A binder at this site had to cover exposed nonpolar side chains on a largely helical surface while accommodating the charged and polar groups scattered among them. The target was the MIF4G domain of the probable eukaryotic translation initiation factor 4 gamma homolog from Encephalitozoon cuniculi, and the binder was a helical miniprotein of 76 residues. All structures and binding effects described here were computed, and none was measured.

Target sequence: YRPDNNRKDTCIEQARLEFNRLTAKNIGLVIKNLKAIRVGTIEEMKEIAKILFDKAISEPTFVKYYALLVLDLKKEWQSEEEKTRDITQTVFFGTLLTLTLKTLENKERWGDEYERRKEMSFEERMAYEEKLEEAETERYIKKRRTLGTIDFLSSLYSLNVISYVHMNACINTLMKLDDSENVEVLCYLIENIGEKLVVSGKEHIISMVCSSLAQKKNSYTNRIRYMIESLLDKRSSWKP

Starting binder sequence: MDAILAAFEFVYAYEMTGDKERAHELASEKYSDDEIEEIIDELEELRDNSKGDDQDSYNVIDDLVDIFKEIRDERR

Predicted structure:
Amino acid sequence: YRPDNNRKDTCIEQARLEFNRLTAKNIGLVIKNLKAIRVGTIEEMKEIAKILFDKAISEPTFVKYYALLVLDLKKEWQSEEEKTRDITQTVFFGTLLTLTLKTLENKERWGDEYERRKEMSFEERMAYEEKLEEAETERYIKKRRTLGTIDFLSSLYSLNVISYVHMNACINTLMKLDDSENVEVLCYLIENIGEKLVVSGKEHIISMVCSSLAQKKNSYTNRIRYMIESLLDKRSSWKP
Amino acid sequence: MDAILAAFEFVYAYEMTGDKERAHELASEKYSDDEIEEIIDELEELRDNSKGDDQDSYNVIDDLVDIFKEIRDERR
């Protein structure tokens, strides 16, 4: 039972309030307050991680700050026994990585609106138009979540919160999915992290991805082909 | 237990330390026989993704595969 007295009721609600107040000017205070939260159960920690993930992927302007929070909180929210071992897993960090992977593997995609309409009969378009506003809103939200996940993943990689092995697994997952939506996602990811891949001596995966995309670019829509060509042009600017 | 996540954490920590004895100790203490098998499967996939791509990652992950397989064989 929790009395109604203007106090925060749970560690989950305390964390939610701190995430909601985050600005560029108060990140130090938010980190301090988050570190003071005592998380009592595994399920509470999973829920806090989910709240952070949802905020981070929805707010691209602040995604770097959410990645800094993850870096700092990962060490704080380990047990003392885990802190004395150099191979350890935290529930908070693990939940974030699981949510990231699930979002990238999600089969519900926004699709290319132009190509979908071109393939519809008149009757199909009439039925689609009756629900068009709802469908377009849902697809926009899914696209925003997927691209926001890439921004968050890229920020975590830039801060060395995740390793090249994690990033390589994500890239290979996207490479296995040969539809235009995953090509768009893959282009966006490589553009975000390409410089770090080169500086860290991992340019061979850029070569592999770019070669594969270059061979296939003419089999996609003009929009996707231009995205691939933009990536190939930008690649030449990345230096060790 | 999320086996792919466990595999990532072991790879990340092992890349930093190279400490085979601590990897063996932690894995042996923390996971059941079924969990060990699941982690081996995930580690092998991560290793195979690195083959021909990043030899350093391949070698790190292959060491962990050997460690987890040793634990499995000790339990049989």

The first mutant, with threonine in place of Glu9 in the binder's first helix, outperformed the start in silico by a wide margin and became the working design. The start could not be placed reliably on the target, whereas Thr9 now sat against the target's Ile87, Thr90 and Val91. Burying a carboxylate on such a nonpolar patch is costly, so a small, neutral side chain probably suited it much better.

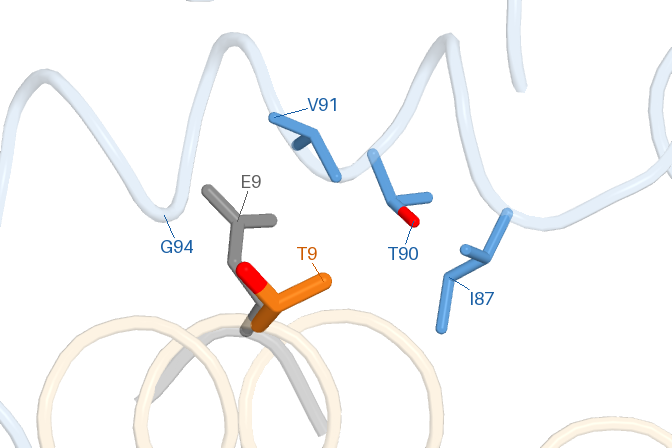
Threonine (orange) in place of Glu9 (gray), with the old binder laid onto the new pose and the target's Ile87, Thr90 and Val91 in blue. Each close-up shows one of several predicted models, with close polar atoms joined by dashes; some don't hold up in repeat predictions, and the text doesn't count them.

Asparagine in place of both Lys30, in the second helix, and Asp53, in a loop, gave a mutant that outperformed the working design in silico, and both replacements were kept. Asn30 lay against the target's Ile87, as the lysine had. Asp53 had only grazed the target's His204 and Ile205, but Asn53 hydrogen-bonded to its Asn168 and Asn172, made a backbone hydrogen bond with His204, and rested on Ile205 and Met208. Nearby, the binder's Asp56 gained a salt bridge to the target's Lys202, although the first helix shed some contacts. The loop seemed the likelier source of the gain, but the replacements were not tested separately.

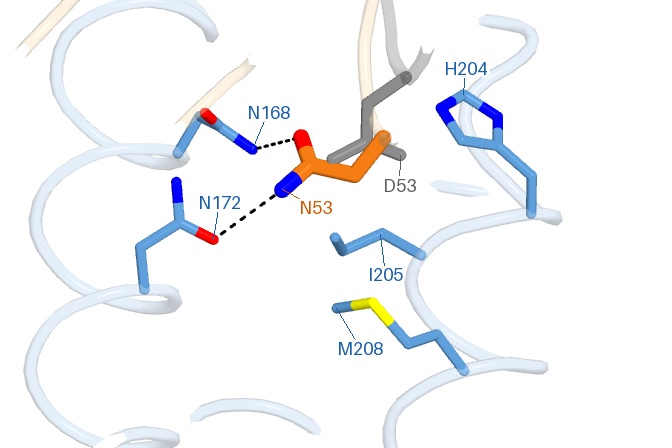
Asparagine in place of Asp53, with the target's Asn168, Asn172, His204, Ile205 and Met208.

With tryptophan in place of Arg22, in the second helix, the binder outperformed the working design in silico and succeeded it. The arginine had hydrogen-bonded to the backbone of the target's Arg85, while the indole merely brushed the target's Glu81 and Glu82. The binder's Tyr12 did gain a contact with the target's His166, but the local contacts did not explain the improvement.

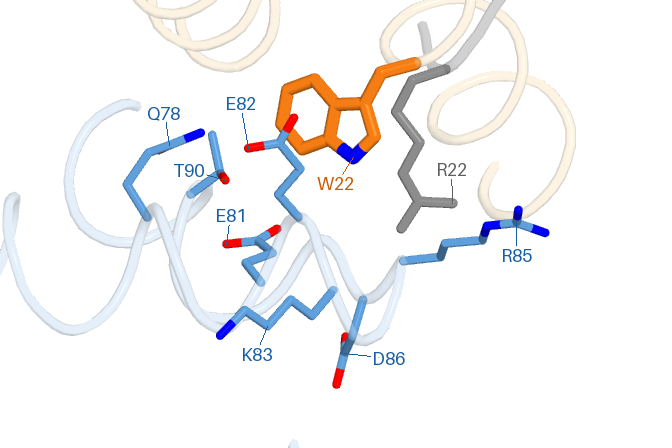
Tryptophan in place of Arg22, with the target's Glu81, Glu82 and Arg85.

Another mutant combined lysine in place of His24, valine in place of Ser50 and alanine in place of Val60, in the second, third and fourth helices respectively. It underperformed severely in silico and was discarded. Previously, Ser50 had hydrogen-bonded to the target's Asn168 and Val60 had leaned on the target's Val165, while His24 had no consistent partner across the interface. The mutant gave no dependable pose to compare. Shortening Val60 might have removed useful nonpolar packing, but no single replacement could be blamed.

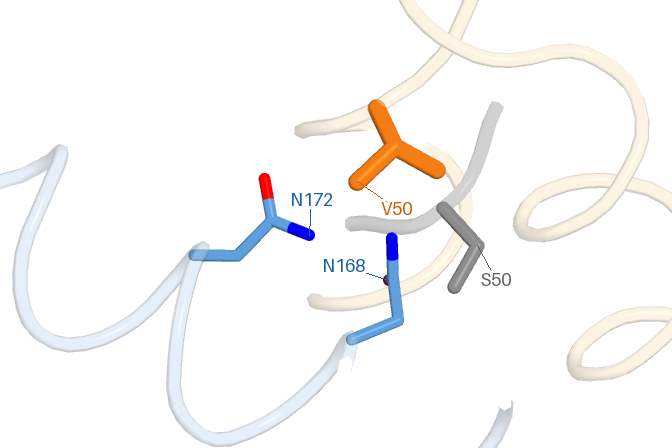
Valine in place of Ser50, with the target's Asn168 and Asn172.

Valine in place of Ser50 appeared again, now with methionine in place of Tyr12 in the first helix and leucine in place of Ile61 in the fourth. This combination outperformed the working design in silico, and all three were carried forward. Met12 kept the tyrosine's contacts with the target's Lys74, Thr90 and Phe93 but let go of His166. Val50 traded a hydrogen bond for packing against the target's Tyr164 and Asn168, and Leu61 covered the target's Val165 as isoleucine had. The binder's Met16, Thr17 and Trp22 also gathered around the target's Trp77. Added nonpolar burial was a plausible explanation, and Val50 was evidently tolerable in this company.

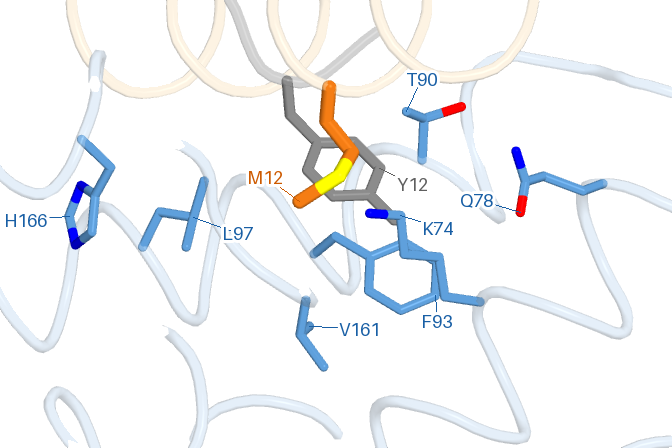
Methionine in place of Tyr12, with the target's Lys74, Thr90, Phe93 and His166.

Valine in place of both Phe8 and Ala13 in the first helix, together with tyrosine in place of Asn30 in the second, underperformed heavily in silico and was dropped. The Phe8 ring had spanned the target's Leu97, Thr98, Leu101, His166 and Ala169, of which valine reached only Leu101 and His166. Val13 met the target's Thr90, Tyr30 stayed on its Ile87, and the binder's Leu5 shifted to different partners. Losing the broad aromatic surface was the most likely cause, though the other replacements may have contributed.

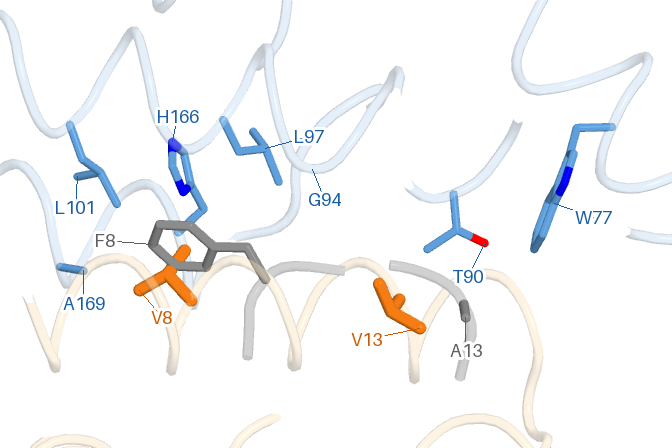
Valine in place of Phe8 and of Ala13, with the target's Thr90, Leu97, Leu101, His166 and Ala169.

A mutant carrying tyrosine in place of Ala13 and arginine in place of Trp22 ran about level with the working design in silico and was not adopted. Tyr13 pressed on the target's Trp77, which alanine had scarcely reached, while Arg22 left that ring and recovered the hydrogen bond to the backbone of the target's Arg85. The binder's Leu26 and Asn30 came away from the target's Ile87. These gains and losses may have cancelled, or may each have mattered little.

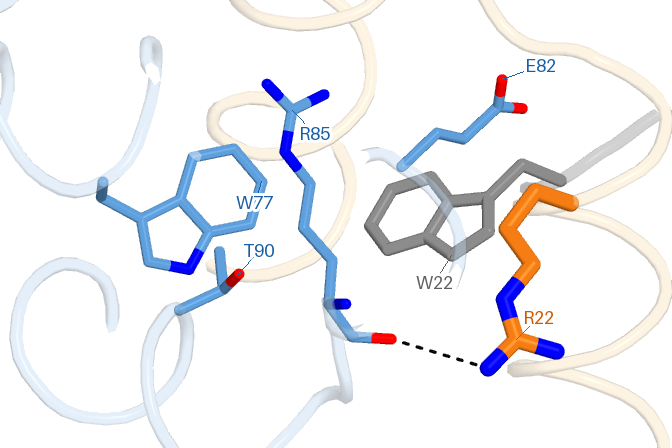
Arginine in place of Trp22, with the target's Trp77, Glu82, Arg85 and Thr90.

Glutamate in place of Asp54, in the loop after the third helix, made no appreciable difference in silico, so aspartate stayed. Both acids lay against the target's Tyr164 and formed a salt bridge with its Lys202. A flexible lysine could presumably accommodate the extra methylene.

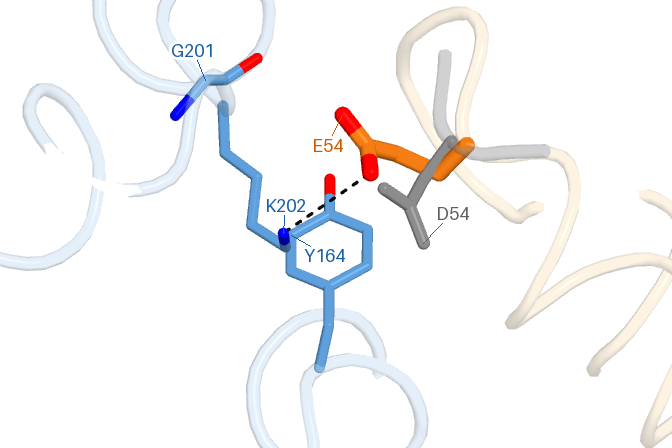
Glutamate in place of Asp54, with the target's Tyr164 and Lys202.

Next came aspartate in place of Met16, in the first helix, with asparagine in place of Val50, in the third. The pair underperformed in silico and was set aside. Methionine had stretched across the target's Lys74, Trp77 and Gln78, whereas aspartate offered only a salt bridge to Lys74. Asn50 hydrogen-bonded to the target's Asn168 but no longer covered its Tyr164. Both replacements exchanged packing for polar bonds that must compete with water, probably a poor trade at one or both positions.

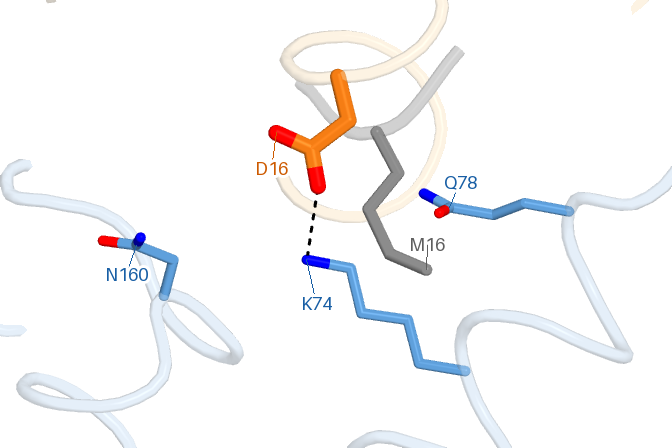
Aspartate in place of Met16, with the old binder laid onto the new pose and the target's Lys74, Gln78 and Asn160.

Histidine in place of Asn49 and glutamate in place of Ser57, in the third and fourth helices, together underperformed the working design in silico, and neither was kept. The original residues had hardly engaged the target. His49 now touched its Asn172, and Glu57 lay along its Tyr164 and Val165 and paired with Lys202. Meanwhile the binder's Leu5, Phe8 and Thr9 lost contact with the target's Thr98, Ala169 and Val91, respectively. The larger side chains may have won their contacts by disturbing the seating of the first helix.

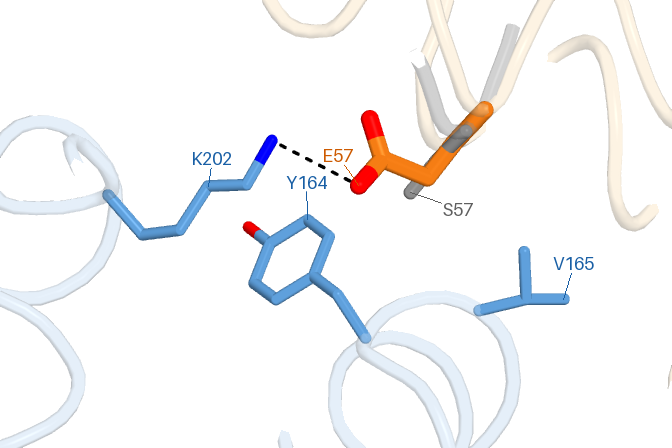
Glutamate in place of Ser57, with the target's Tyr164, Val165 and Lys202.

Tested alone, arginine in place of Trp22 roughly matched the working design in silico, and tryptophan remained. Packing against the target's Trp77 and Arg85 again gave way to a hydrogen bond with the Arg85 backbone. Tryptophan's earlier advantage therefore seemed to depend on the surrounding sequence.

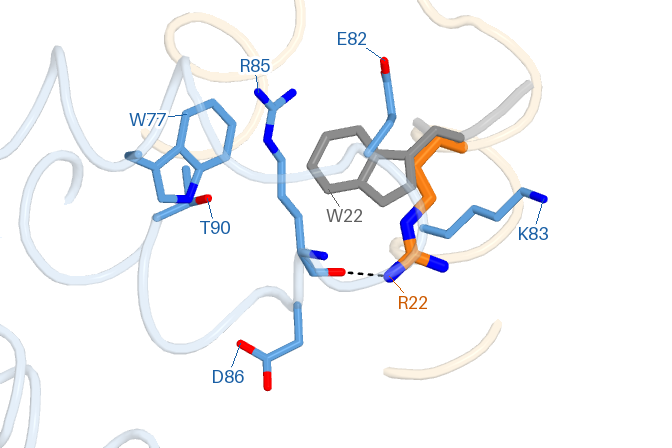
Arginine in place of Trp22, with the target's Trp77, Glu82, Lys83, Arg85 and Asp86.

The loop mutant with glutamate in place of Asn53 was on a par with the working design in silico and was not retained. By this stage Asn53 touched only the target's His204, through packing and a backbone hydrogen bond. Glutamate kept the packing and hydrogen-bonded instead to the target's Tyr164 and Asn168. An acid was thus acceptable here, which argued against charge removal alone as the reason for the earlier gain when Asp53 was replaced.

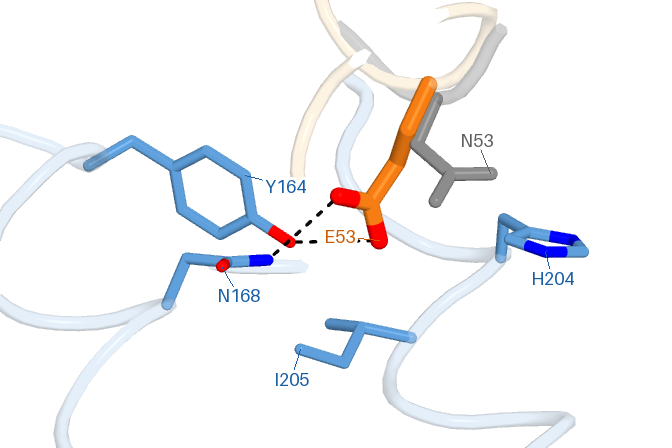
Glutamate in place of Asn53, with the target's Tyr164, Asn168 and His204.

Methionine in place of Leu26, in the second helix, left performance in silico essentially unchanged, and leucine was kept. Both side chains covered the target's Ile87, and methionine also reached its Asp86. Either appeared to supply enough nonpolar surface.

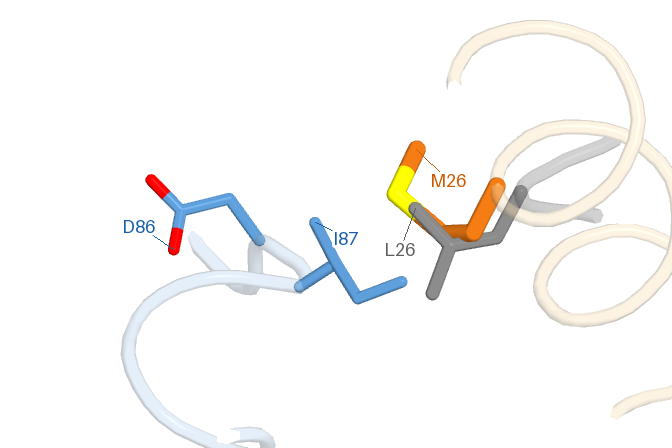
Methionine in place of Leu26, with the target's Asp86 and Ile87.

Tyrosine in place of Met12, in the first helix, came out about even with the working design in silico, so methionine stayed. The ring shared methionine's contacts with the target's Lys74 and Phe93 and exchanged Thr90 for Leu97, while the binder's Met16 and Thr17 withdrew from the target's Trp77. This suggested that the earlier triple replacement owed more to Val50, Leu61 or their combination than to Met12 or those Trp77 contacts.

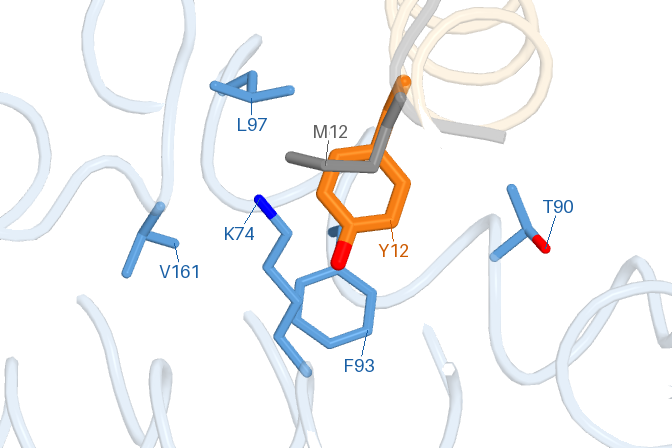
Tyrosine in place of Met12, with the target's Lys74, Thr90, Phe93 and Leu97.

The best design overall was the fifth mutant, which differed from the start by Thr9, Met12, Trp22, Asn30, Val50, Asn53 and Leu61. It far outperformed the start in silico, and its interface was predicted with confidence.

Final binder sequence: MDAILAAFTFVMAYEMTGDKEWAHELASENYSDDEIEEIIDELEELRDNVKGNDQDSYNVLDDLVDIFKEIRDERR

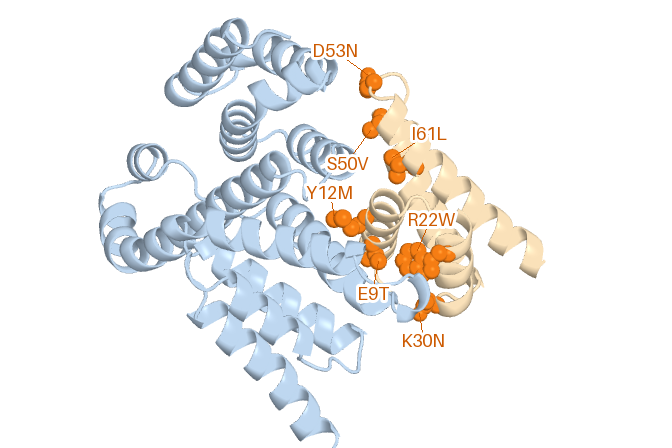
The whole final complex, with the target in pale blue, the binder in pale orange and the side chains that differ from the start as orange spheres.

Above all, the predictions favored a first helix that presented uncharged side chains to the target's nonpolar surface. The clearest preference was for a small, neutral residue such as threonine at binder position 9, beside the target's Thr90 and Val91. Position 12 accepted either methionine or tyrosine against the target's Phe93. Less directly, combined replacements pointed to a large aromatic at position 8, over the target's Leu97 and Leu101, a long nonpolar chain at 16, and valine at 50, against the target's Tyr164.

Around that core, the predictions allowed more latitude: leucine or methionine at binder position 26, tryptophan or arginine at 22, asparagine or glutamate at 53, and either acid at 54, facing the target's Lys202. They disfavored glutamate at 9, along with combinations that shrank the binder's Phe8 or Val60, made positions 16 and 50 polar, or enlarged 49 and 57 while loosening the first helix.